The target is the H/ACA RNA-protein complex protein Gar1 from Thermoprotei.

Target sequence: MEINNSILLFHTPGTFVEPLGKVLHVSKSGRLIIKAYTKPPPVNTIVFDENLDEIGFVYDVMGPVSSPYISVQVEKSKIKLENLVGRVVFIKLKKFKRRRRTHGR

Starting nanobody, numbered sequentially: QVQLVESGGGLVQAGGSLRLSCAASGSISGFYDVGWYRQAPGKQREVVATSNVILGDRYADSVKGRFTISRDNDKNTVDLQMNNLKPEDTADYYCRAVRFDEYGPMLKYWGQGTQVTVSS

Here is the predicted structure of the unmutated complex.
Amino acid sequence: MEINNSILLFHTPGTFVEPLGKVLHVSKSGRLIIKAYTKPPPVNTIVFDENLDEIGFVYDVMGPVSSPYISVQVEKSKIKLENLVGRVVFIKLKKFKRRRRTHGR
Amino acid sequence: QVQLVESGGGLVQAGGSLRLSCAASGSISGFYDVGWYRQAPGKQREVVATSNVILGDRYADSVKGRFTISRDNDKNTVDLQMNNLKPEDTADYYCRAVRFDEYGPMLKYWGQGTQVTVSS
Repeated sequence: MEINNSILLFHTPGTFVEPLGKVLHVSKSGRLIIKAYTKPPPVNTIVFDENLDEIGFVYDVMGPVSSPYISVQVEKSKIKLENLVGRVVFIKLKKFKRRRRTHGR
Repeated sequence: QVQLVESGGGLVQAGGSLRLSCAASGSISGFYDVGWYRQAPGKQREVVATSNVILGDRYADSVKGRFTISRDNDKNTVDLQMNNLKPEDTADYYCRAVRFDEYGPMLKYWGQGTQVTVSS
């Protein structure tokens, strides 16, 4: 893999997207099958291609906990699905709760 | 609001070189992905080269080894050096930049394009 450990482990300030994993193949039903790099995101998480164009969403999480696979339902893609095999797809990072300090009251 | 303006297109003979430049009205250091796309008549727009903060510089197979993308944060430009040009490289070339807002949508900006014609 030449997404090195720095990419897999780091969230730089202002980074709102992370790689989900590499596309292994296209299923018979036309879904992308992804070997996840990290903990699987929730079902319905929006998925982007490597050019950061939205292509679909996480349909299902499969396989063993130690080596999970992700099924992605494609809704549109500018790239033929067969040509996505071997390429990385991305998700937008989950919105996180930010602590706020209240002045007065 | 970011405006992208391409320049450097023109007519060149096969085997020749051109350098395209994309000037941005805002800082390009804040973009997650910047790149060059092209569209030949009757074809869909396709990626040519991108500079991505996660994946680095990437090229379409058809241009690998001939084209080089570069960022110049001081000049606020994204350039595409095109060497050993072929008639198949004839197209309108577009600059694209992508920024994410923390809570908002992905923001994509396109330039107006610059025409490259490669004669045989």

Every structure and effect on binding below is a computed estimate, not a measurement.

Q: Does alanine in place of the binder's Val98 push predicted affinity up or down?

A: Down, sharply. Val98, in CDR3, rests against target Leu52, and the mutant cannot be placed with confidence. This parent probably needs the nonpolar bulk that alanine gives up.

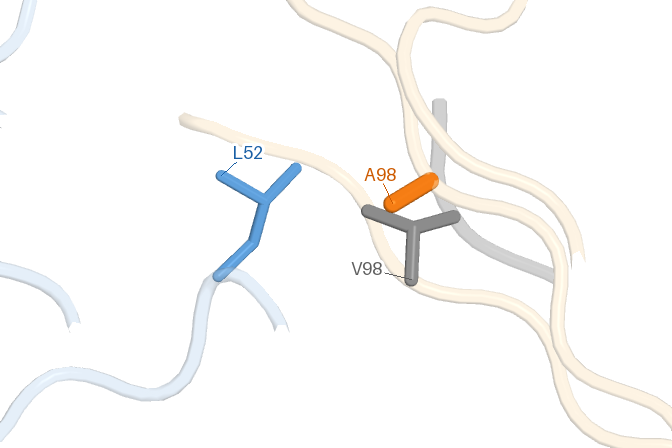
Alanine in place of Val98 beside target Leu52, with the old side chain gray, the new one orange and the target blue. These views use one predicted model apiece and draw its polar contacts as dashes; only those that persist from model to model count as bonds in the text.

Q: With threonine in place of Val98, is the binder predicted to lose or gain affinity?

A: It loses affinity. Again no reliable pose emerges. Threonine has valine's shape but trades a methyl for a hydroxyl, probably a poor partner for target Leu52. The starting design remains the parent.

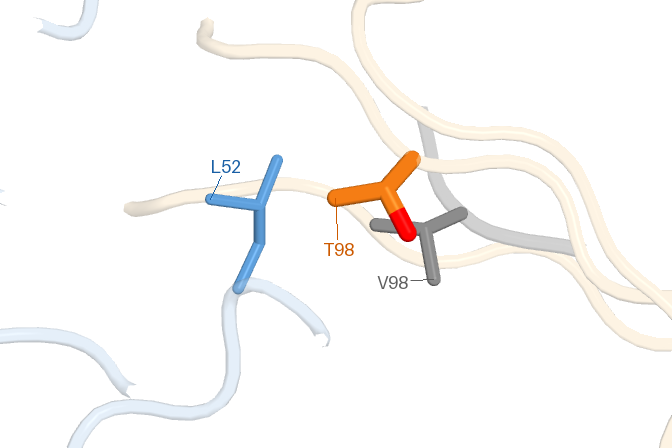
Threonine in place of Val98, near target Leu52.

Q: Good or bad for predicted binding: valine in place of Asp33 and tyrosine in place of Ile54?

A: Good. In CDR1, Asp33 only grazes target Glu50 and Leu52, whereas valine settles against Asn51 and Leu52. In CDR2, tyrosine keeps isoleucine's contacts with target Ile7, Pro19 and Phe90, reaches Val17 and Glu18, and hydrogen-bonds to the Val17 backbone. Binder Asn52 also gains a hydrogen bond to the backbone of target Glu50, though binder Arg58 stops packing against that residue.

Removing a negative charge near a glutamate and extending a ring over a nonpolar patch could each help. Both substitutions enter the new parent.

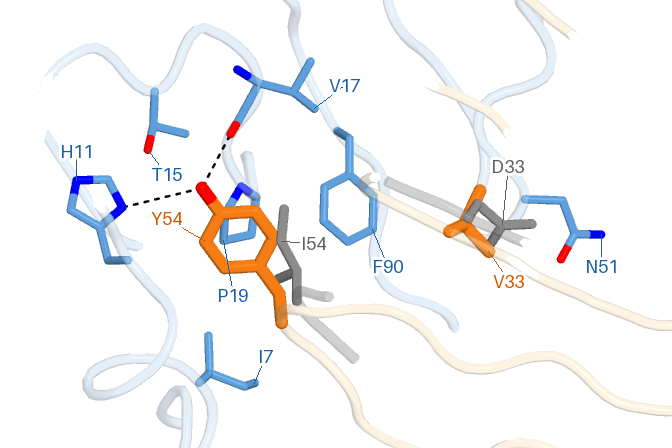
Tyrosine in place of Ile54 and valine in place of Asp33, with target Ile7, Val17, Pro19, Asn51 and Phe90.

Q: Which way does predicted affinity move with tyrosine in place of Pro105 and glycine in place of Lys108?

A: Down. Glycine gives up the CDR3 salt bridge to target Asp53, while tyrosine merely trades a faint contact with target Lys92 for one with Arg99. Binder Glu102 also loses its hold on target Phe16 and Lys95. The lost charge pairs are a plausible cause, but neither substitution is tested alone.

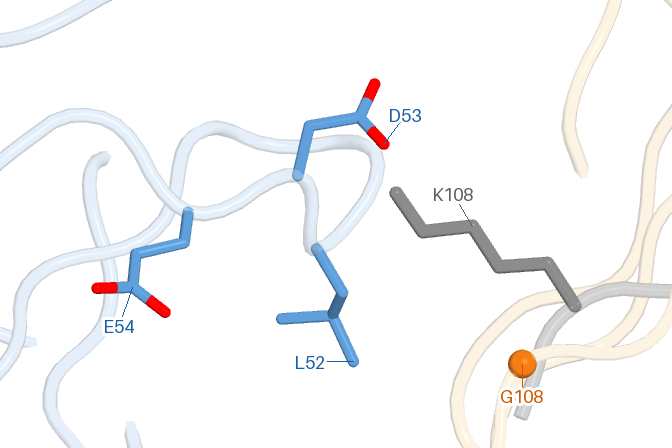
Glycine in place of Lys108, near target Leu52, Asp53 and Glu54.

Q: Relative to the parent, does leucine in place of Phe100 lose or gain predicted affinity?

A: It gains affinity. Both CDR3 side chains touch target Phe16 and Lys92, but leucine leans toward Thr15 instead of Val17. Binder Glu102 gains a backbone-to-backbone hydrogen bond with target Thr15, although binder Tyr32 loses its bond to the target's Phe16 backbone. Leucine may let this version of the loop sit more comfortably, and it is carried forward.

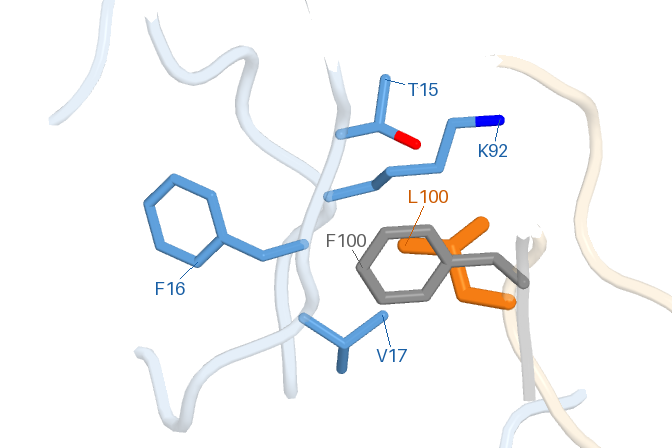
Leucine in place of Phe100, with target Thr15, Phe16, Val17 and Lys92.

Q: In this new parent, is alanine in place of Val98 good or bad for modelled binding?

A: Bad. Alanine only brushes target Leu52. Binder Glu102 loses its backbone bond to target Thr15, and binder Met106 leaves target Val17. Valine seems to help support the loop in its present arrangement.

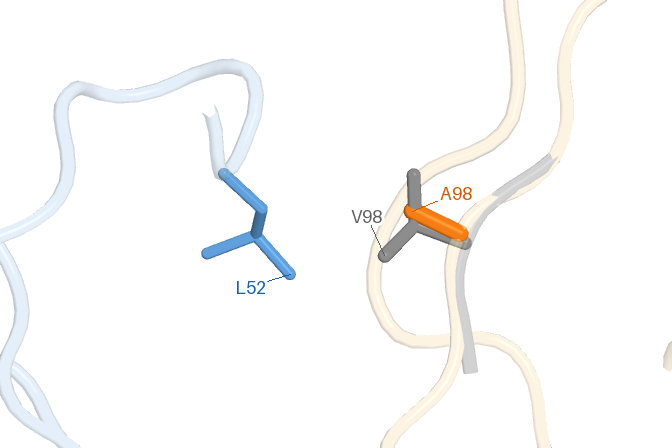
Alanine in place of Val98 beside target Leu52, with the parent overlaid on the mutant's pose.

Q: Does predicted affinity go up or down with asparagine in place of Tyr32, glycine in place of Arg96, tyrosine in place of Asp101 and valine in place of Tyr103?

A: Far down. The mutant has no dependable pose. In the parent, Tyr32 in CDR1 lies against target Val17 and Leu52 and hydrogen-bonds to the Val17 backbone. Arg96 in CDR3 bonds to the target's Asn51 backbone and forms a salt bridge with Asp53. Those losses probably outweigh the changes at Asp101, which grazes target Thr15, and Tyr103, which meets target Pro13, but the blame cannot be divided.

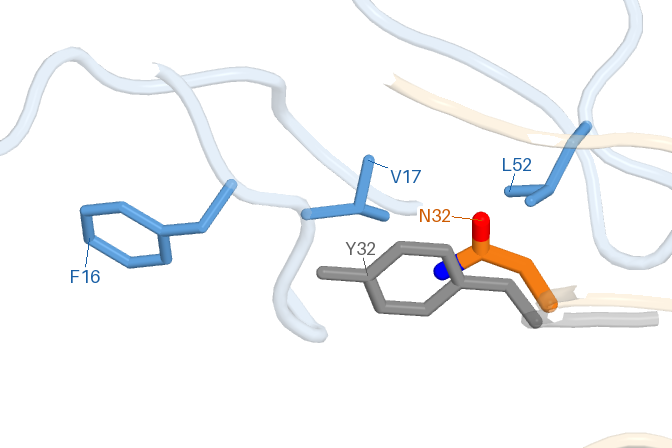
Asparagine in place of Tyr32, overlaid on the parent's pose near target Phe16, Val17 and Leu52.

Q: Is affinity expected to be lost or gained with lysine in place of Tyr32, proline in place of Leu100, aspartate in place of Glu102 and leucine in place of Tyr103?

A: Neither, it seems. Lysine keeps contact with target Val17 but loses the hydrogen bond and Leu52. Proline sits against target Thr15 and Val17, aspartate bonds to the Thr15 backbone, and leucine lets go of Pro13. Binder Met106 picks up target Lys92. Gains and losses may cancel, and the parent is kept.

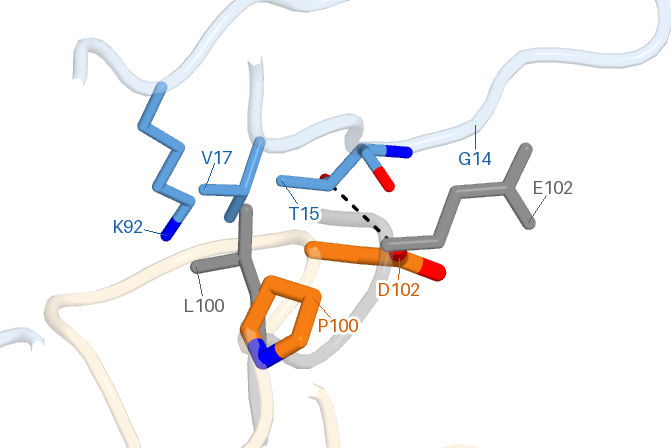
Aspartate in place of Glu102 and proline in place of Leu100, with target Thr15, Val17 and Lys92 and the parent overlaid.

Q: Good or bad for predicted binding: threonine in place of Tyr32?

A: Very bad. Threonine still touches target Val17 and Leu52 but makes no hydrogen bond to the Val17 backbone. The binder shifts, and its Leu100 and Glu102 lose their contacts with target Thr15. With nothing else changed, a short side chain apparently cannot hold the parent's position.

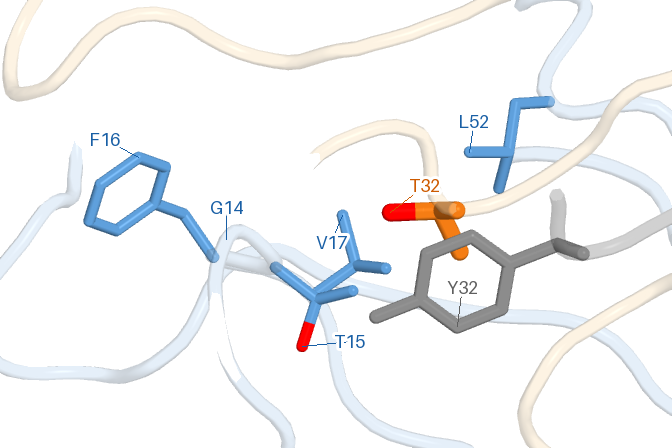
Threonine in place of Tyr32, with target Thr15, Phe16, Val17 and Leu52.

Q: Does histidine in place of Tyr32 raise or lower predicted affinity?

A: It lowers it greatly. Histidine meets target Leu52 and Phe90 but leaves Val17, and the bond between binder Glu102 and target Thr15 disappears. A smaller, more polar ring probably suits these nonpolar neighbours poorly.

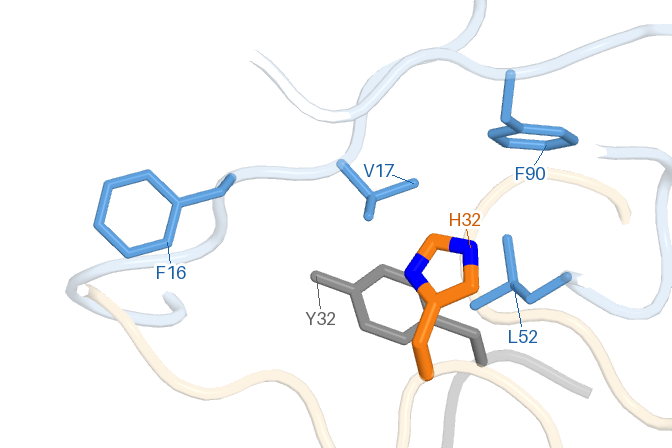
Histidine in place of Tyr32, with target Val17, Leu52 and Phe90.

Q: Does a mutant with aspartate in place of Gly30 and alanine in place of Val98 lose or gain modelled affinity?

A: It loses a great deal. Gly30 in CDR1 has no lasting target contact, and aspartate only skims target Pro13. Alanine makes faint contact with target Asn51 and Leu52. The binder shifts, and its Leu100 and Glu102 leave target Thr15. Alanine alone already costs this parent something, and aspartate may add to that by restricting a flexible backbone.

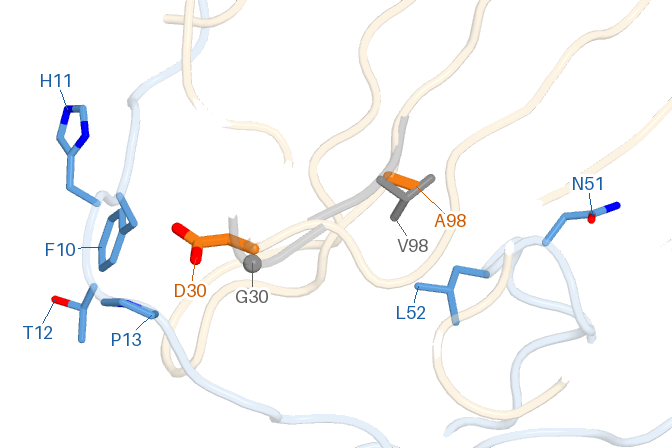
Alanine in place of Val98 and aspartate in place of Gly30, with target Pro13, Asn51 and Leu52 and the parent overlaid.

Q: Is phenylalanine in place of Tyr32 expected to be good or bad for binding?

A: Bad, though less so than threonine or histidine. The ring keeps target Val17 and Leu52 and adds Phe90, but without a hydroxyl it cannot bond to the Val17 backbone. Binder Glu102 again loses its bond to target Thr15. In this parent, the added packing apparently fails to repay the lost hydrogen bonds.

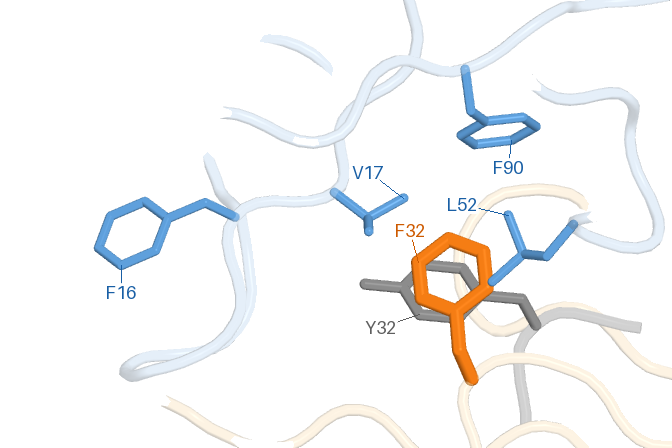
Phenylalanine in place of Tyr32, with target Val17, Leu52 and Phe90.

Q: Up or down in predicted affinity: methionine in place of Asn52 and histidine in place of Arg96?

A: Down, by a wide margin. No trustworthy placement is found. Methionine cannot reproduce the CDR2 asparagine's side-chain hydrogen bonding, and in the parent that residue bonds to the backbone of target Glu50. Histidine, shorter than arginine and usually neutral, is unlikely to hold target Asn51 and Asp53. Either loss could be responsible.

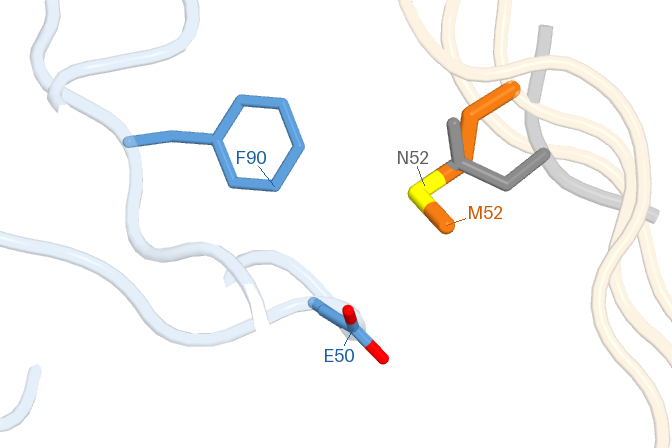
Methionine in place of Asn52, near target Glu50 and Phe90.

Q: Do tryptophan in place of Val33 and tyrosine in place of Val98 bring a predicted loss or gain?

A: A large loss. Both valines sit against target Leu52, and the mutant's position is uncertain. Two bulky rings probably overcrowd that spot, though this does not show whether one would fit.

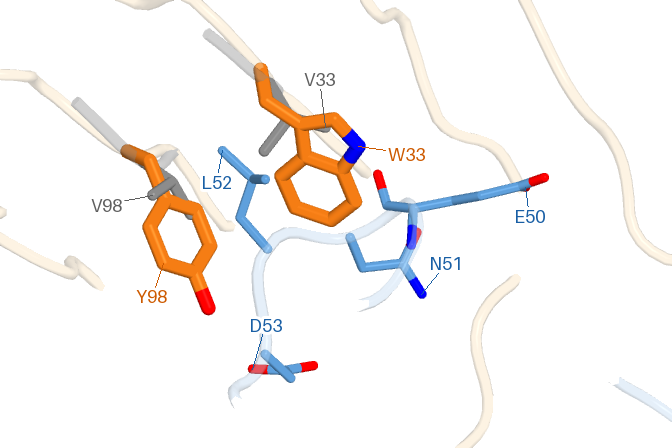
Tyrosine in place of Val98 and tryptophan in place of Val33, overlaid on the parent's pose near target Glu50, Asn51, Leu52 and Asp53.

Q: Good or bad for computed binding: valine in place of Leu100?

A: Neither good nor bad. Valine keeps target Phe16 and Lys92 and exchanges Thr15 for Val17. As the binder shifts, its Tyr32 gains a bond to the target's Phe16 backbone and its Glu102 loses the one to Thr15. The site seems to accept different nonpolar shapes through small rearrangements. Leucine stays.

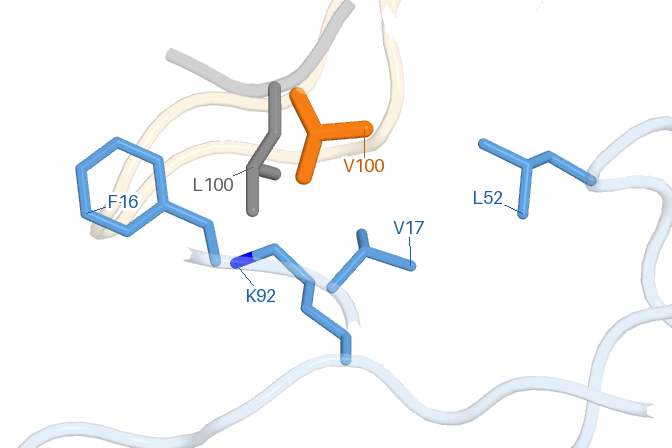
Valine in place of Leu100, with target Phe16, Val17, Leu52 and Lys92 and the parent overlaid.

Q: Do tryptophan in place of Leu55 and leucine in place of Asp101 push predicted affinity up or down?

A: Steeply down. In CDR2, tryptophan keeps target Glu50 and Phe90 and exchanges Val88 for Ile7. The new leucine forms a backbone bond with target Thr15. But the binder moves: its Tyr32 leaves target Val17, its Val33 leaves Leu52, and its Tyr54 loses the Val17 hydrogen bond. New bonds to target Glu50 and Asp53 evidently do not compensate. Tryptophan's bulk may drive the shift, although it is not tested alone.

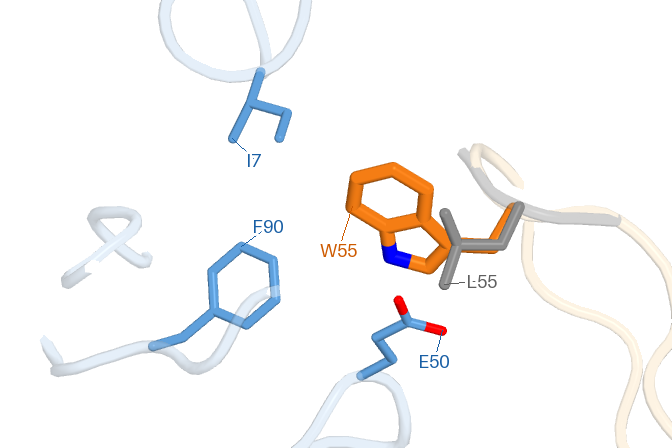
Tryptophan in place of Leu55, with target Ile7, Glu50 and Phe90 and the parent overlaid.

Q: Is affinity predicted to be lost or gained with phenylalanine in place of Tyr32, alanine in place of Val98, phenylalanine in place of Leu100 and isoleucine in place of Pro105?

A: Gained. The binder shifts, and Phe32, lacking tyrosine's hydrogen bond, spreads across target Val17, Glu50, Leu52 and Phe90. Phe100 leaves target Thr15 and Phe16 for Val17, Phe48, Leu52 and Phe96, while keeping Lys92. Ala98 now sits against target Leu52, and Ile105 has no lasting contact. In CDR2, Val53 reaches target Thr15, Tyr54 regains Ile7 and Leu55 gains Ile3.

Phe32 and Ala98 each lower predicted affinity alone, and leucine earlier outperforms Phe100, so context matters. Perhaps the small alanine leaves room for both rings to close around target Leu52, but no single substitution can be credited. All four are kept.

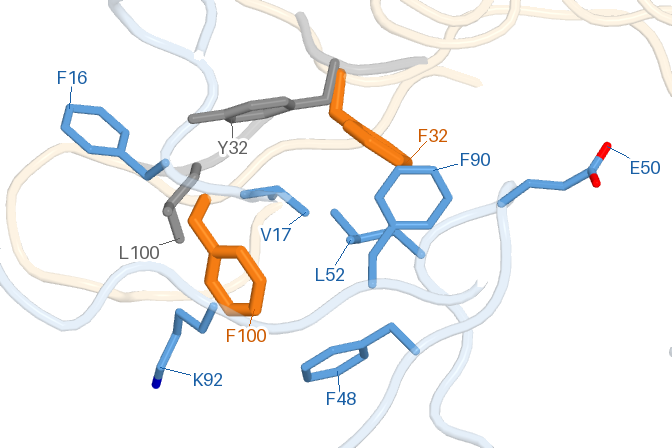
Phenylalanine in place of both Leu100 and Tyr32, with target Val17, Phe48, Leu52, Phe90 and Lys92 and the parent overlaid.

This mutant is the best overall, with a confidently modelled interface and far better predicted binding than the start. It carries Phe32, Val33, Tyr54, Ala98 and Ile105, with Phe100 restored.

Final sequence: QVQLVESGGGLVQAGGSLRLSCAASGSISGFFVVGWYRQAPGKQREVVATSNVYLGDRYADSVKGRFTISRDNDKNTVDLQMNNLKPEDTADYYCRAARFDEYGIMLKYWGQGTQVTVSS

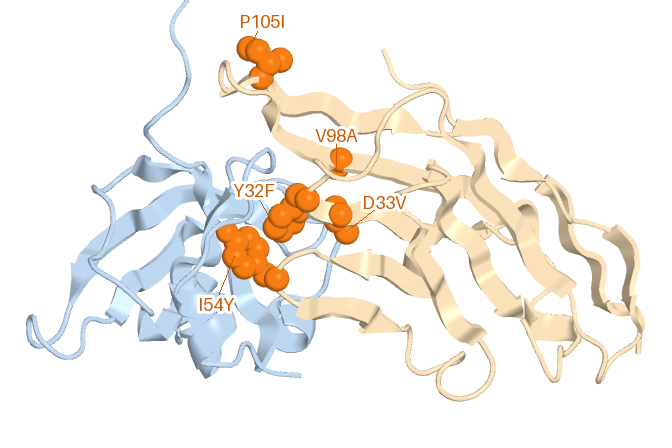
The final complex, with the target pale blue, the binder pale orange and side chains that differ from the start as orange spheres.

The predictions favor nonpolar cover over target Val17, Phe48, Leu52 and Phe90. The best arrangement uses phenylalanines at binder positions 32 and 100, a small residue at 98, and Met106. Outside that combination, tyrosine is favored at 32 and valine at 98. Binder Tyr54 and Leu55 extend the cover toward target Ile7, Pro19 and Val88, with the tyrosine also bonding to the Val17 backbone, while Val33 supplies a compact, uncharged neighbour for target Asn51.

Around this core, the predictions favor keeping the binder's polar anchors: Asn52 to the target's Glu50 backbone, Arg58 to its Glu50 side chain, Arg96 to its Asn51 and Asp53, and Lys108 to its Asp53. They disfavor small polar residues at binder position 32 and threonine at 98. On the weaker evidence of combined substitutions, they also disfavor removing Asn52, Arg96 or Lys108 and placing bulky rings at 33, 55 or 98.